# Side-chain replacements in a minibinder against ribosomal protein bS6

The target was the small ribosomal subunit protein bS6 from Legionella pneumophila.

Target sequence: MRHYEIMFLVHPDQSEQVPGMVERYEGIITKHNGKIHRKEDLGRRQLAYSINKVHKAHYILMNVECNLDALNEIKNAFKFNDAILRHLITVQKQAITTESVLMKKEKETKVA

Starting minibinder sequence: GKEEEKELTELWYRMPKELAKELLREVKEAVEKGESIKTVFAYYRLHYRPPGGKLSEEQRAREPKDLYEVIELIRKQ

The predicted pose of the binder on its target:
Amino acid sequence: MRHYEIMFLVHPDQSEQVPGMVERYEGIITKHNGKIHRKEDLGRRQLAYSINKVHKAHYILMNVECNLDALNEIKNAFKFNDAILRHLITVQKQAITTESVLMKKEKETKVA
Amino acid sequence: GKEEEKELTELWYRMPKELAKELLREVKEAVEKGESIKTVFAYYRLHYRPPGGKLSEEQRAREPKDLYEVIELIRKQ
């Protein structure tokens, strides 16, 4: 088991499908006896450049603890989901459970 | 660590000047709050696709003073 940080960008036309995607990816993690330590819906944000004529994306951040089998299954799920514009997976030294700086900034701009 | 310093340096020189300034501000804030700067790097790598290959003359000439200030903050963690 290793700690990973996963950030992925979803096509804005598919924002309503994001909860289902996240649930599916969580299911992959738990199926392999992993844990989800942080999950943040960062919302739709303007991209600094267009990706395939898209100028916005729905950003999701997940911090997970899983084995290589779970990680490879997630990578494969990203590969075959046309709604995923981009993703990045990085190794972490430990679980991260606290709110990210990205989520804190989101709340600052959307305080209701 | 040295890996985070190298990644910050790479992003600083490869991103457009305005995005690079934004990156430094966000990394500095994260360091000061004791939060993960790897999350900030991931955000900017997805937010903008920095080109690979050889840096242009203009990129290499970019003033590094602000970069070094943030690198020193990283080293103090």
């Amino acid at each position: 088991m290793r700690h990973y940080e996963i950030m992925f960008l979803v096509h804005p036309d598919q924002s309503e499908q994001v909860p289902g995607m996240v649930e599916r990816y969580e299911g992959i993690i738990t199926k392999h006896n992993g844990k989800i330590h942080r999950k943040e819906d960062l919302g739709r944000r303007q991209l600094a450049y267009s990706i395939n004529k898209v100028h916005k994306a729905h950003y999701i951040l997940m911090n997970v603890e899983c084995n290589l089998d779970a990680l490879n299954e997630i990578k494969n799920a990203f590969k075959f989901n046309d709604a995923i514009l981009r993703h990045l997976i990085t190794v972490q030294k430990q679980a991260i459970t606290t709110e990210s700086v990205l989520m804190k900034k989101e709340k600052e701009t959307k305080v209701a | 660590g040295k890996e985070e310093e190298k990644e910050l340096t790479e992003l600083w020189y490869r991103m457009p000047k305005e995005l690079a300034k934004e990156l430094l501000r966000e990394v500095k804030e994260a360091v000061e709050k004791g939060e993960s700067i790897k999350t900030v790097f991931a955000y900017y790598r997805l937010h903008y696709r920095p080109p690979g290959g050889k840096l242009s003359e203009e990129q290499r000439a970019r003033e590094p003073k602000d970069l070094y200030e943030v690198i020193e903050l990283i080293r103090k963690q």

Every structure and every effect on binding described here was predicted by computer, not measured.

## 1. Y to I at position 43

The first step replaced Y with I at position 43, in the binder's third helix, where the tyrosine lay against target M7, R45, Y59 and L102. The modelled interaction became far weaker, and the starting sequence remained the working design.

The variant could not be placed reliably on the target. A short, β-branched isoleucine probably could not cover the surface that the flat ring had spanned.

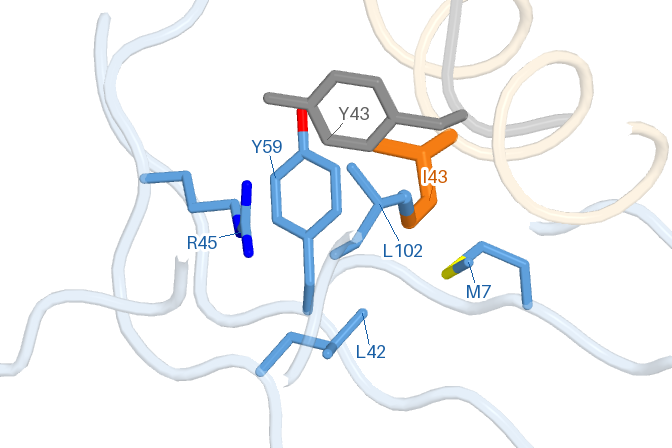
Y to I at binder position 43, with the old side chain in gray, the new one in orange, and target M7, L42, R45, Y59 and L102 in blue. Throughout, dashed lines are the polar contacts of just the one model drawn; some don't hold up in repeat predictions, and the text doesn't count them.

## 2. Y to F at position 43, R to D at position 45

Binder Y43 became F, losing its hydroxyl, and binder R45 became D. The arginine had rested on target L88 and made a backbone hydrogen bond to target R86. The pair was expected to reduce affinity and was dropped.

F43 kept the tyrosine's neighbours, but D45 made no lasting contact, and binder E35 lost touch with target V101. That pattern suggested a cost at position 45, although the missing hydroxyl may also have mattered.

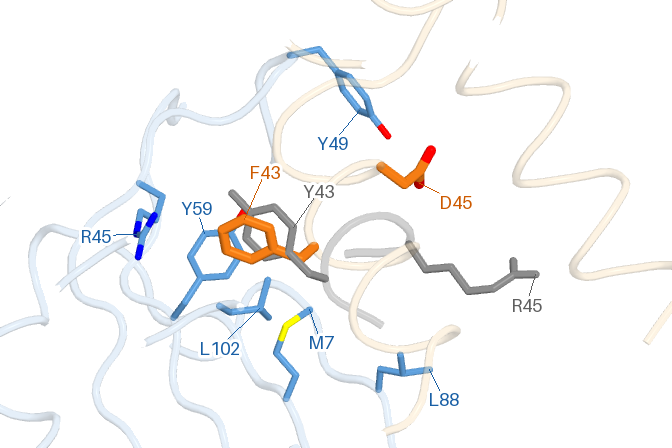
Y to F at position 43 and R to D at position 45, with target M7, R45, Y49, Y59, L88 and L102.

## 3. Y to I at position 43, R to E at position 45

This step again put I in place of the ring lying on target M7 and Y59, while binder R45, the partner of target L88, became E. Predicted binding fell sharply, so neither replacement was kept.

No dependable arrangement of the complex emerged. Isoleucine alone had produced a large loss in step 1, so the glutamate's own effect could not be read, except that it offered no rescue.

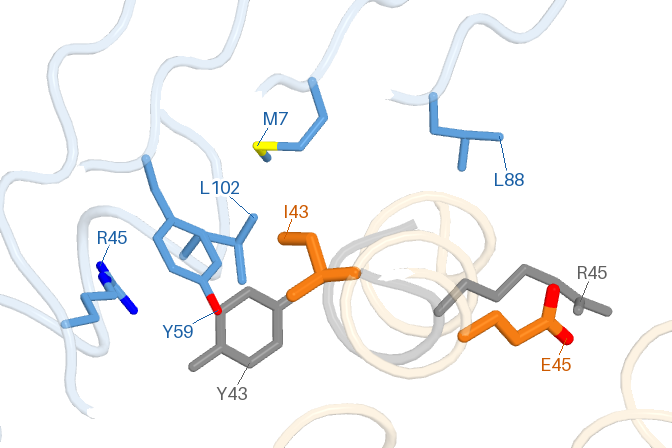
Y to I at position 43 and R to E at position 45, with target M7, R45, Y59, L88 and L102.

## 4. L to Y at position 19

In the binder's second helix, L19 only grazed target A48. Replacing it with Y left the modelled interaction about as strong as before, and the working design kept its leucine.

The tyrosine sat more fully against A48, and binder L46 gained a backbone hydrogen bond to target Y49. However, binder H47 lost its packing on A48, and target K104 lost its salt bridge with binder E35 while gaining the like-charged binder K33 as a neighbour. These changes may have cancelled out.

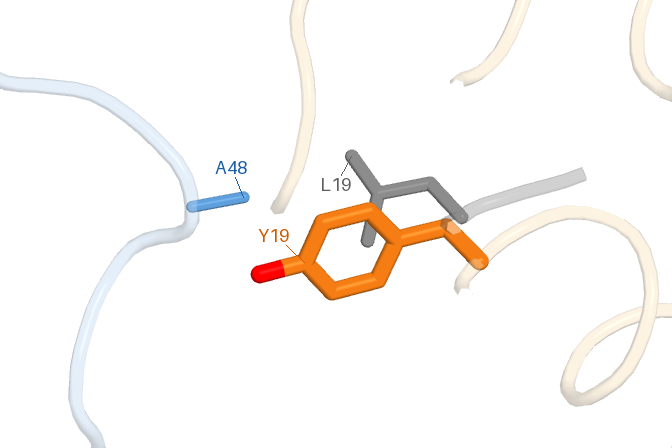
L to Y at position 19, beside target A48.

## 5. E to F at position 35, L to S at position 46

Binder E35, a loop residue touching target V101 and salt-bridged to K104, became F. Binder L46 became S; it had nestled among target M7, L9, R86, H87 and L88, with a backbone hydrogen bond to R86. A large drop in affinity was predicted, and the variant was set aside.

Its position on the target was uncertain. A small polar serine would leave the leucine's largely hydrophobic site unfilled, a plausible cause, though the lost charge at position 35 could have contributed.

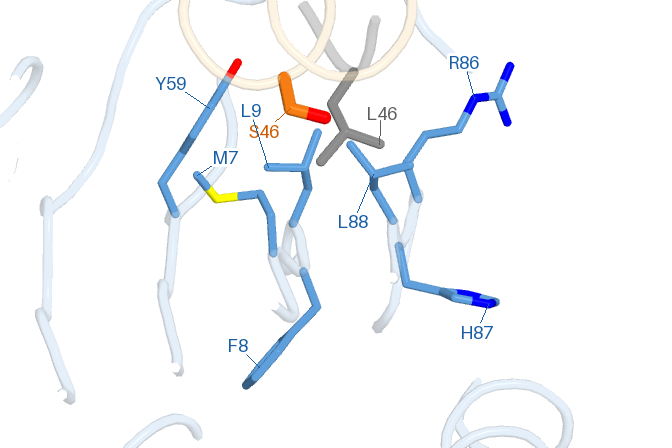
L to S at position 46, with target M7, F8, L9, Y59, R86, H87 and L88.

## 6. R to D at position 49

Binder R49, in the loop after the third helix, touched target Y49 and R86, bringing positive charges close together. Its replacement by D made no real difference to predicted affinity and was not carried forward.

The aspartate kept both neighbours and formed a salt bridge with R86, while binder E35 lost contact with target V101. A salt bridge must repay the cost of taking water away from its charges, which may explain the lack of gain.

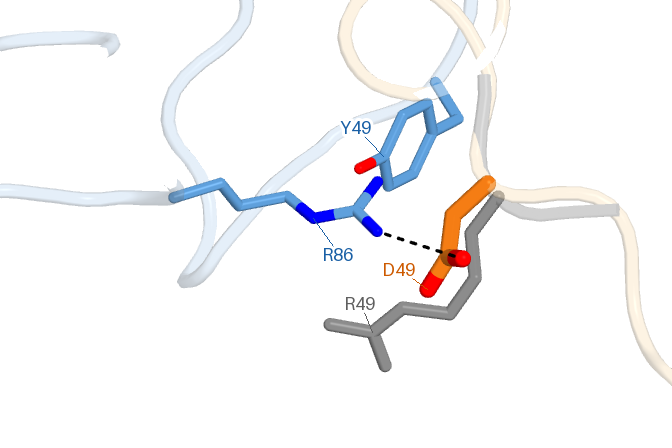
R to D at position 49, with target Y49 and R86.

## 7. E to D at position 35, S to F at position 36

Adjacent loop residues changed together. Binder E35, which reached target V101 and K104, was shortened to D, and binder S36, which brushed target I96, became F. The modelled interaction weakened greatly, leaving the working design unchanged.

There was no trustworthy pose to inspect. The loop may have lacked room for phenylalanine, or aspartate may have been too short to reach K104; this step could not separate the possibilities.

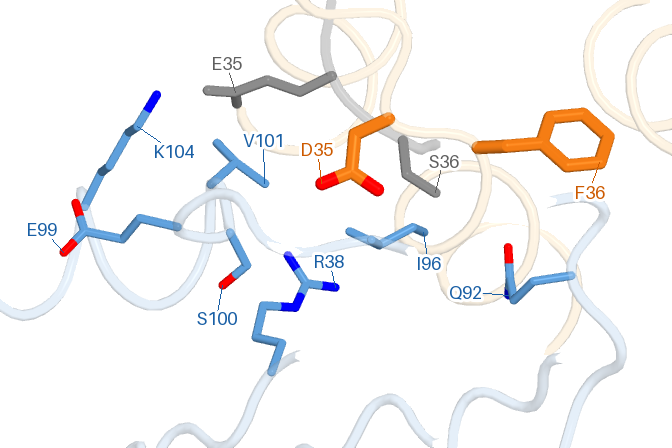
E to D at position 35 and S to F at position 36, overlaid on the earlier design's pose, with target R38, Q92, I96, E99, S100, V101 and K104.

## 8. S to N at position 36, R to L at position 49

Here binder S36, near target I96, became N, and binder R49, against target Y49 and R86, became L. Expected affinity stayed roughly level, and the pair was not adopted.

N36 only skimmed target Q92 and I96. L49 lay against R86 without the charge repulsion but no longer reached Y49. Both positions seemed to accept these side chains without profiting from them.

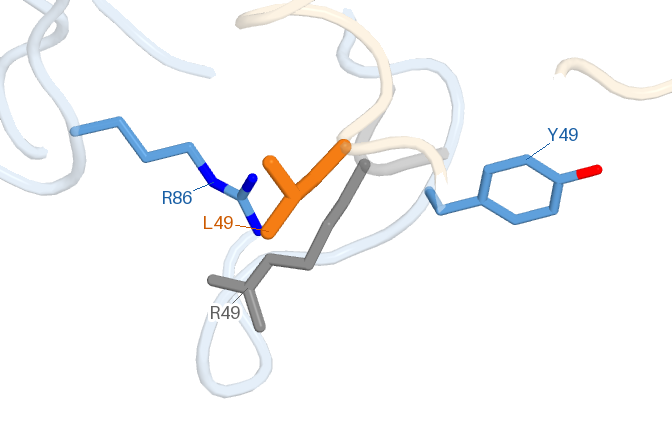
R to L at position 49, with target Y49 and R86.

## 9. R to K at position 49

Replacing binder R49 with K preserved the positive charge at a site bordered by target Y49 and R86. The modelled interaction was essentially unchanged, so arginine stayed.

The lysine touched only R86. With acidic, basic and hydrophobic residues all faring similarly, position 49 appeared to contribute little through its side chain.

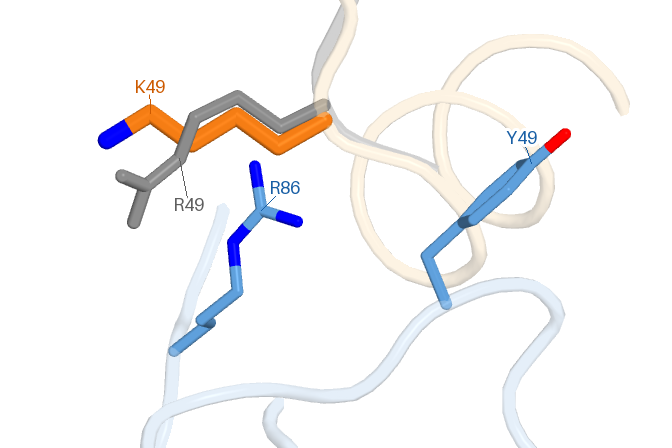
R to K at position 49, with target Y49 and R86.

## 10. A to V at position 42

Binder A42, in the third helix, made only glancing contact with target E5, M7 and L88. Enlarging it to V was expected to reduce affinity, and alanine was retained.

The prediction no longer settled on a clear binding mode. Light contact need not mean spare room: valine's extra methyl groups may have held the helix away from the target, and valine also favors helices less than alanine does.

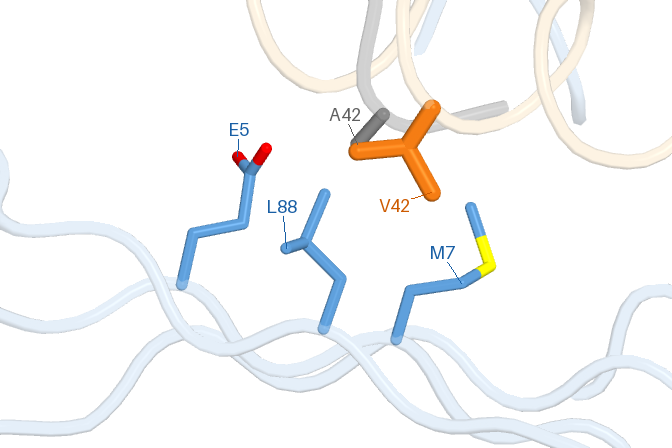
A to V at position 42, with target E5, M7 and L88.

## 11. E to R at position 29, Y to S at position 43

Binder E29, salt-bridged to target K105, became R, while binder Y43, lying across target M7, R45, Y59 and L102, became S. The result was a much weaker modelled interaction, and both replacements were discarded.

The complex was too uncertain for its contacts to be read. Removing the ring fitted the earlier losses at position 43, but placing a positive charge near K105 could have added to the damage.

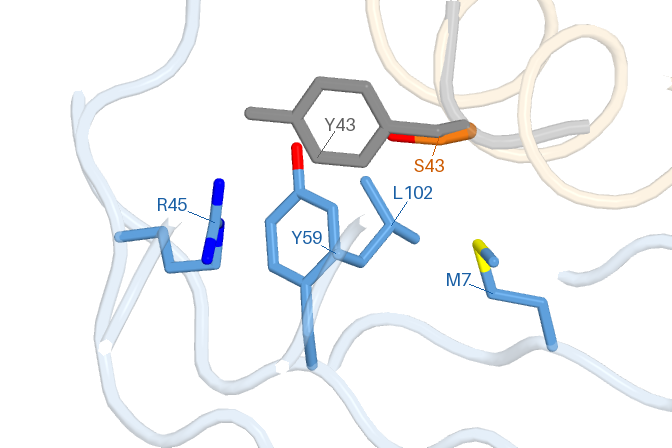
Y to S at position 43, with target M7, R45, Y59 and L102.

## 12. Y to W at position 43, Y to I at position 48

The binder's ring against target M7 and Y59 was enlarged from Y43 to W, and binder Y48, which leaned on target A48, became I. Predicted affinity dropped steeply, and the working design kept both tyrosines.

No convincing docked structure resulted. Tryptophan may have been too bulky for a site that had accommodated tyrosine and phenylalanine, although the replacement at position 48 could also have been responsible.

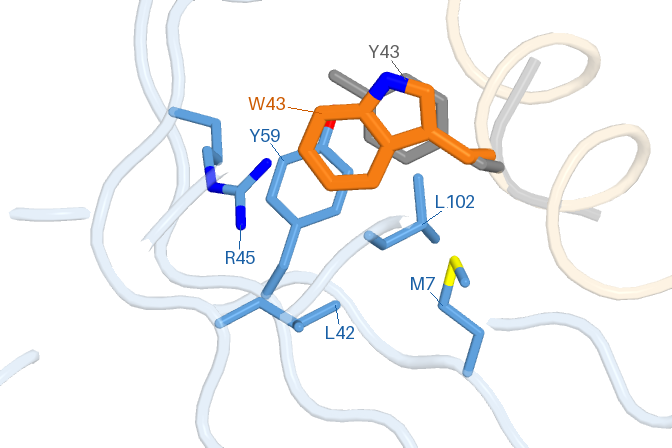
Y to W at position 43, with target M7, L42, R45, Y59 and L102.

## 13. Y to E at position 48

This step changed only binder Y48, the neighbour of target A48, to E. The modelled interaction got weaker, so the replacement was rejected.

Glutamate still touched A48, and binder K33 came near the like-charged target K104. The contacts explained little, but a carboxylate was probably a poorer cover than an aromatic ring for a nonpolar alanine.

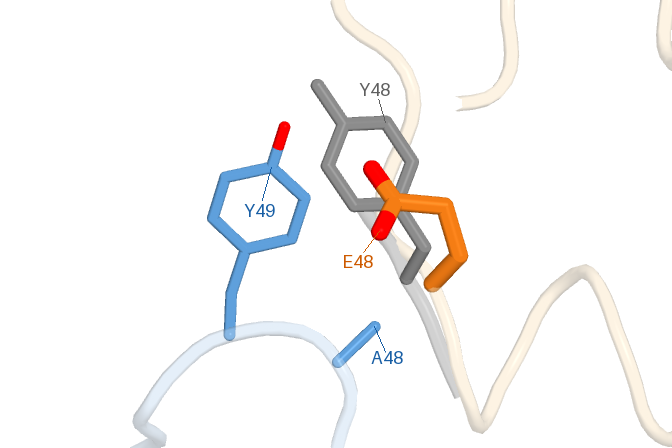
Y to E at position 48, with target A48 and Y49.

## 14. E to R at position 26, L to M at position 46

Binder E26, which lay against target K105 in a salt bridge, became R. Binder L46, seated among target M7, L9, R86, H87 and L88, became M. Together they were expected to enhance affinity, and this variant became the working design.

M46 reproduced the leucine's contacts. R26, although close to the positive target R45, touched target L102, hydrogen-bonded to the backbone of K104 and formed a salt bridge with E106. Binder P16, L19 and E22 also met target V111, T109 and E106, respectively. Meanwhile binder E35 lost its V101 contact and K104 salt bridge, and binder R45 came off target L88. Broader contact with the target's C-terminal stretch may have outweighed those losses, but this step alone could not assign the credit.

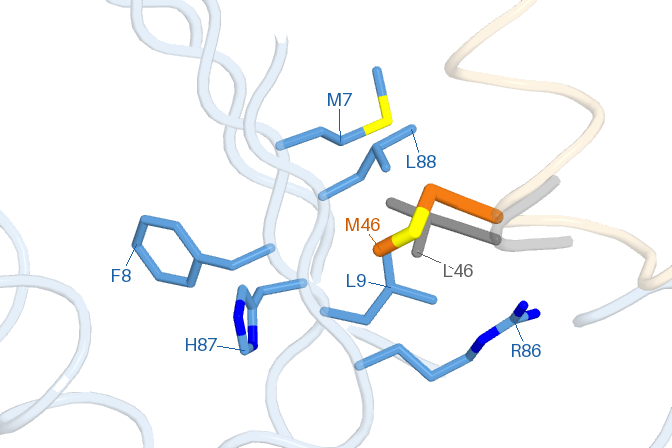
L to M at position 46, with target M7, F8, L9, R86, H87 and L88.

## 15. M to L at position 46

With R26 in place, binder M46 was returned to L in the site formed by target M7, L9, R86, H87 and L88. The modelled interaction grew stronger, and the variant took over as the working design.

The contacts at position 46 were the same and did not explain the gain. Leucine, being less flexible, may have lost less freedom on burial. This design differed from the start only by R26, so that replacement evidently accounted for the predicted improvement in step 14.

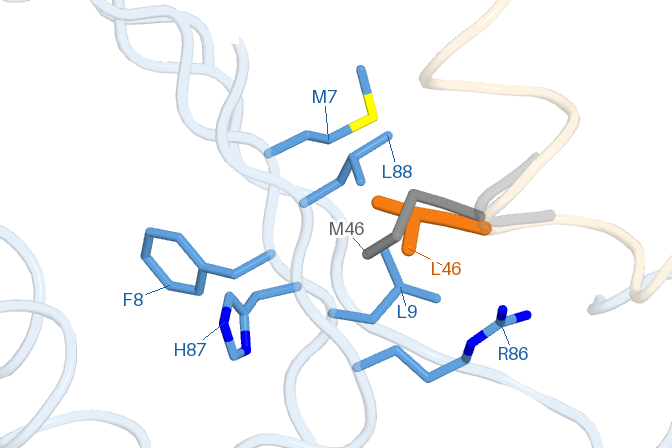
M to L at position 46, with target M7, F8, L9, R86, H87 and L88.

## 16. R to D at position 26, E to K at position 35

Charges were reversed at binder R26, which became D, and binder E35, which became K. In the working design, both had hydrogen-bonded to the backbone of target V101, and R26 also touched target L102 and sat near the like-charged target R45. Predicted affinity rose, and both replacements entered the working design.

D26 formed a salt bridge with target K105. K35 lay along target E99 and V101 and hydrogen-bonded to the E99 backbone, while binder Y43 lost a hydrogen bond to target R45. Relief of repulsion at position 26 and a new hold at position 35 were both plausible reasons, but neither was tested alone.

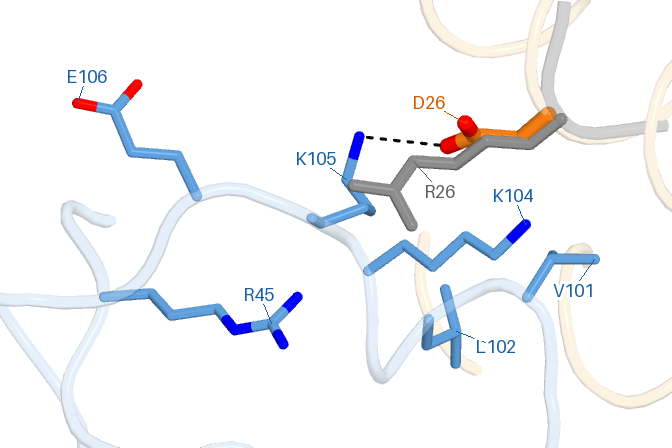
R to D at position 26, with target R45, V101, L102, K104, K105 and E106.

## 17. L to S at position 19, Y to R at position 43

Binder L19, by now resting on target A48, became S. Binder Y43, surrounded by target M7, Y59, L102 and K105, became R. This combination greatly weakened the modelled interaction and was not kept.

The binder's placement became unreliable. Arginine would have brought a positive charge into a largely nonpolar site next to K105, a likely penalty, though the loss of leucine's packing could have shared the blame.

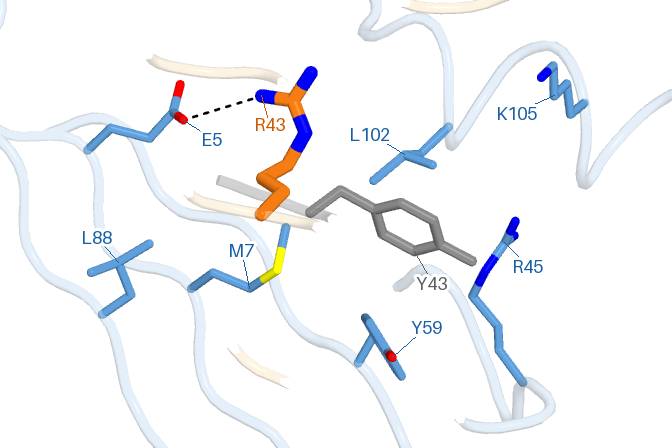
Y to R at position 43, with target E5, M7, R45, Y59, L88, L102 and K105.

## 18. K to H at position 38, L to E at position 46

Binder K38, in marginal contact with target E5 and Q92, became H, and binder L46, enclosed by target M7, L9, R86, H87 and L88, became E. The pair was expected to reduce affinity severely, so the working design stood.

No well-defined complex was predicted. Burying a carboxylate among methionine and leucine side chains was probably costly even with R86 nearby. The histidine's own effect remained unknown.

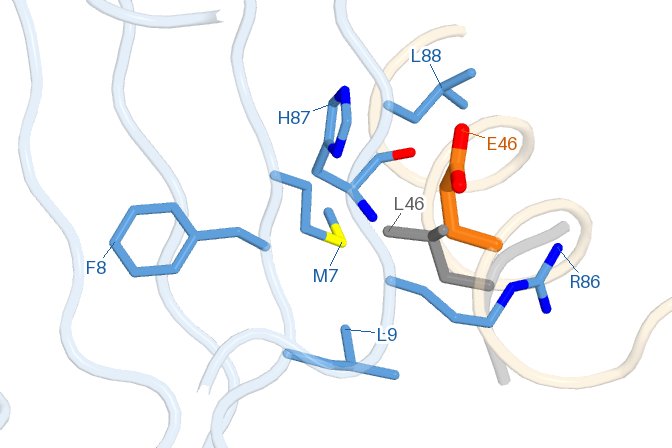
L to E at position 46, overlaid on the earlier design's pose, with target M7, F8, L9, R86, H87 and L88.

## The best design and what the predictions favored

The best design came from step 16. It carried E to D at position 26 and E to K at position 35, and its modelled interaction was far stronger than that of the start.

Final sequence: GKEEEKELTELWYRMPKELAKELLRDVKEAVEKGKSIKTVFAYYRLHYRPPGGKLSEEQRAREPKDLYEVIELIRKQ

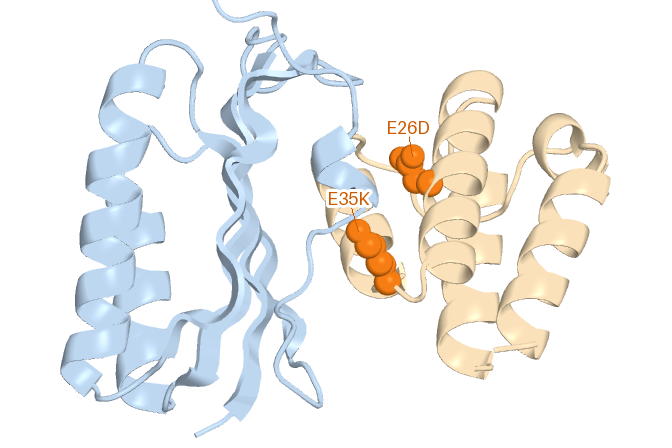
The whole final complex, with the target in pale blue, the binder in pale orange, and side chains that differ from the start as orange spheres.

The predictions favored an interface centred on the binder's third helix. Position 43 suited tyrosine, against target M7, Y59 and L102, and position 46 suited leucine, ahead of methionine, against target M7, L9 and L88. Alanine was preferred to valine at position 42, and tyrosine to glutamate at position 48. Binder R45 lay on target L88. Binder T39 hydrogen-bonded to target E5 and R38, and binder H47 to target Y59 and the backbone of A48, though neither was varied.

The predicted gains involved residues facing the target's C-terminal stretch. At position 26, arginine improved on glutamate, and aspartate did better still when paired with lysine at position 35, so the fit to nearby partners seemed to matter more than the sign of the charge. Position 49 tolerated varied chemistry without benefit, and tyrosine at position 19 added nothing.

The predictions argued against isoleucine at position 43 and extra bulk at position 42. On the less direct evidence of paired replacements, they also disfavored serine, arginine or tryptophan at 43, small polar or acidic residues at 46, acids at 45, and phenylalanine at 36 alongside aspartate at 35.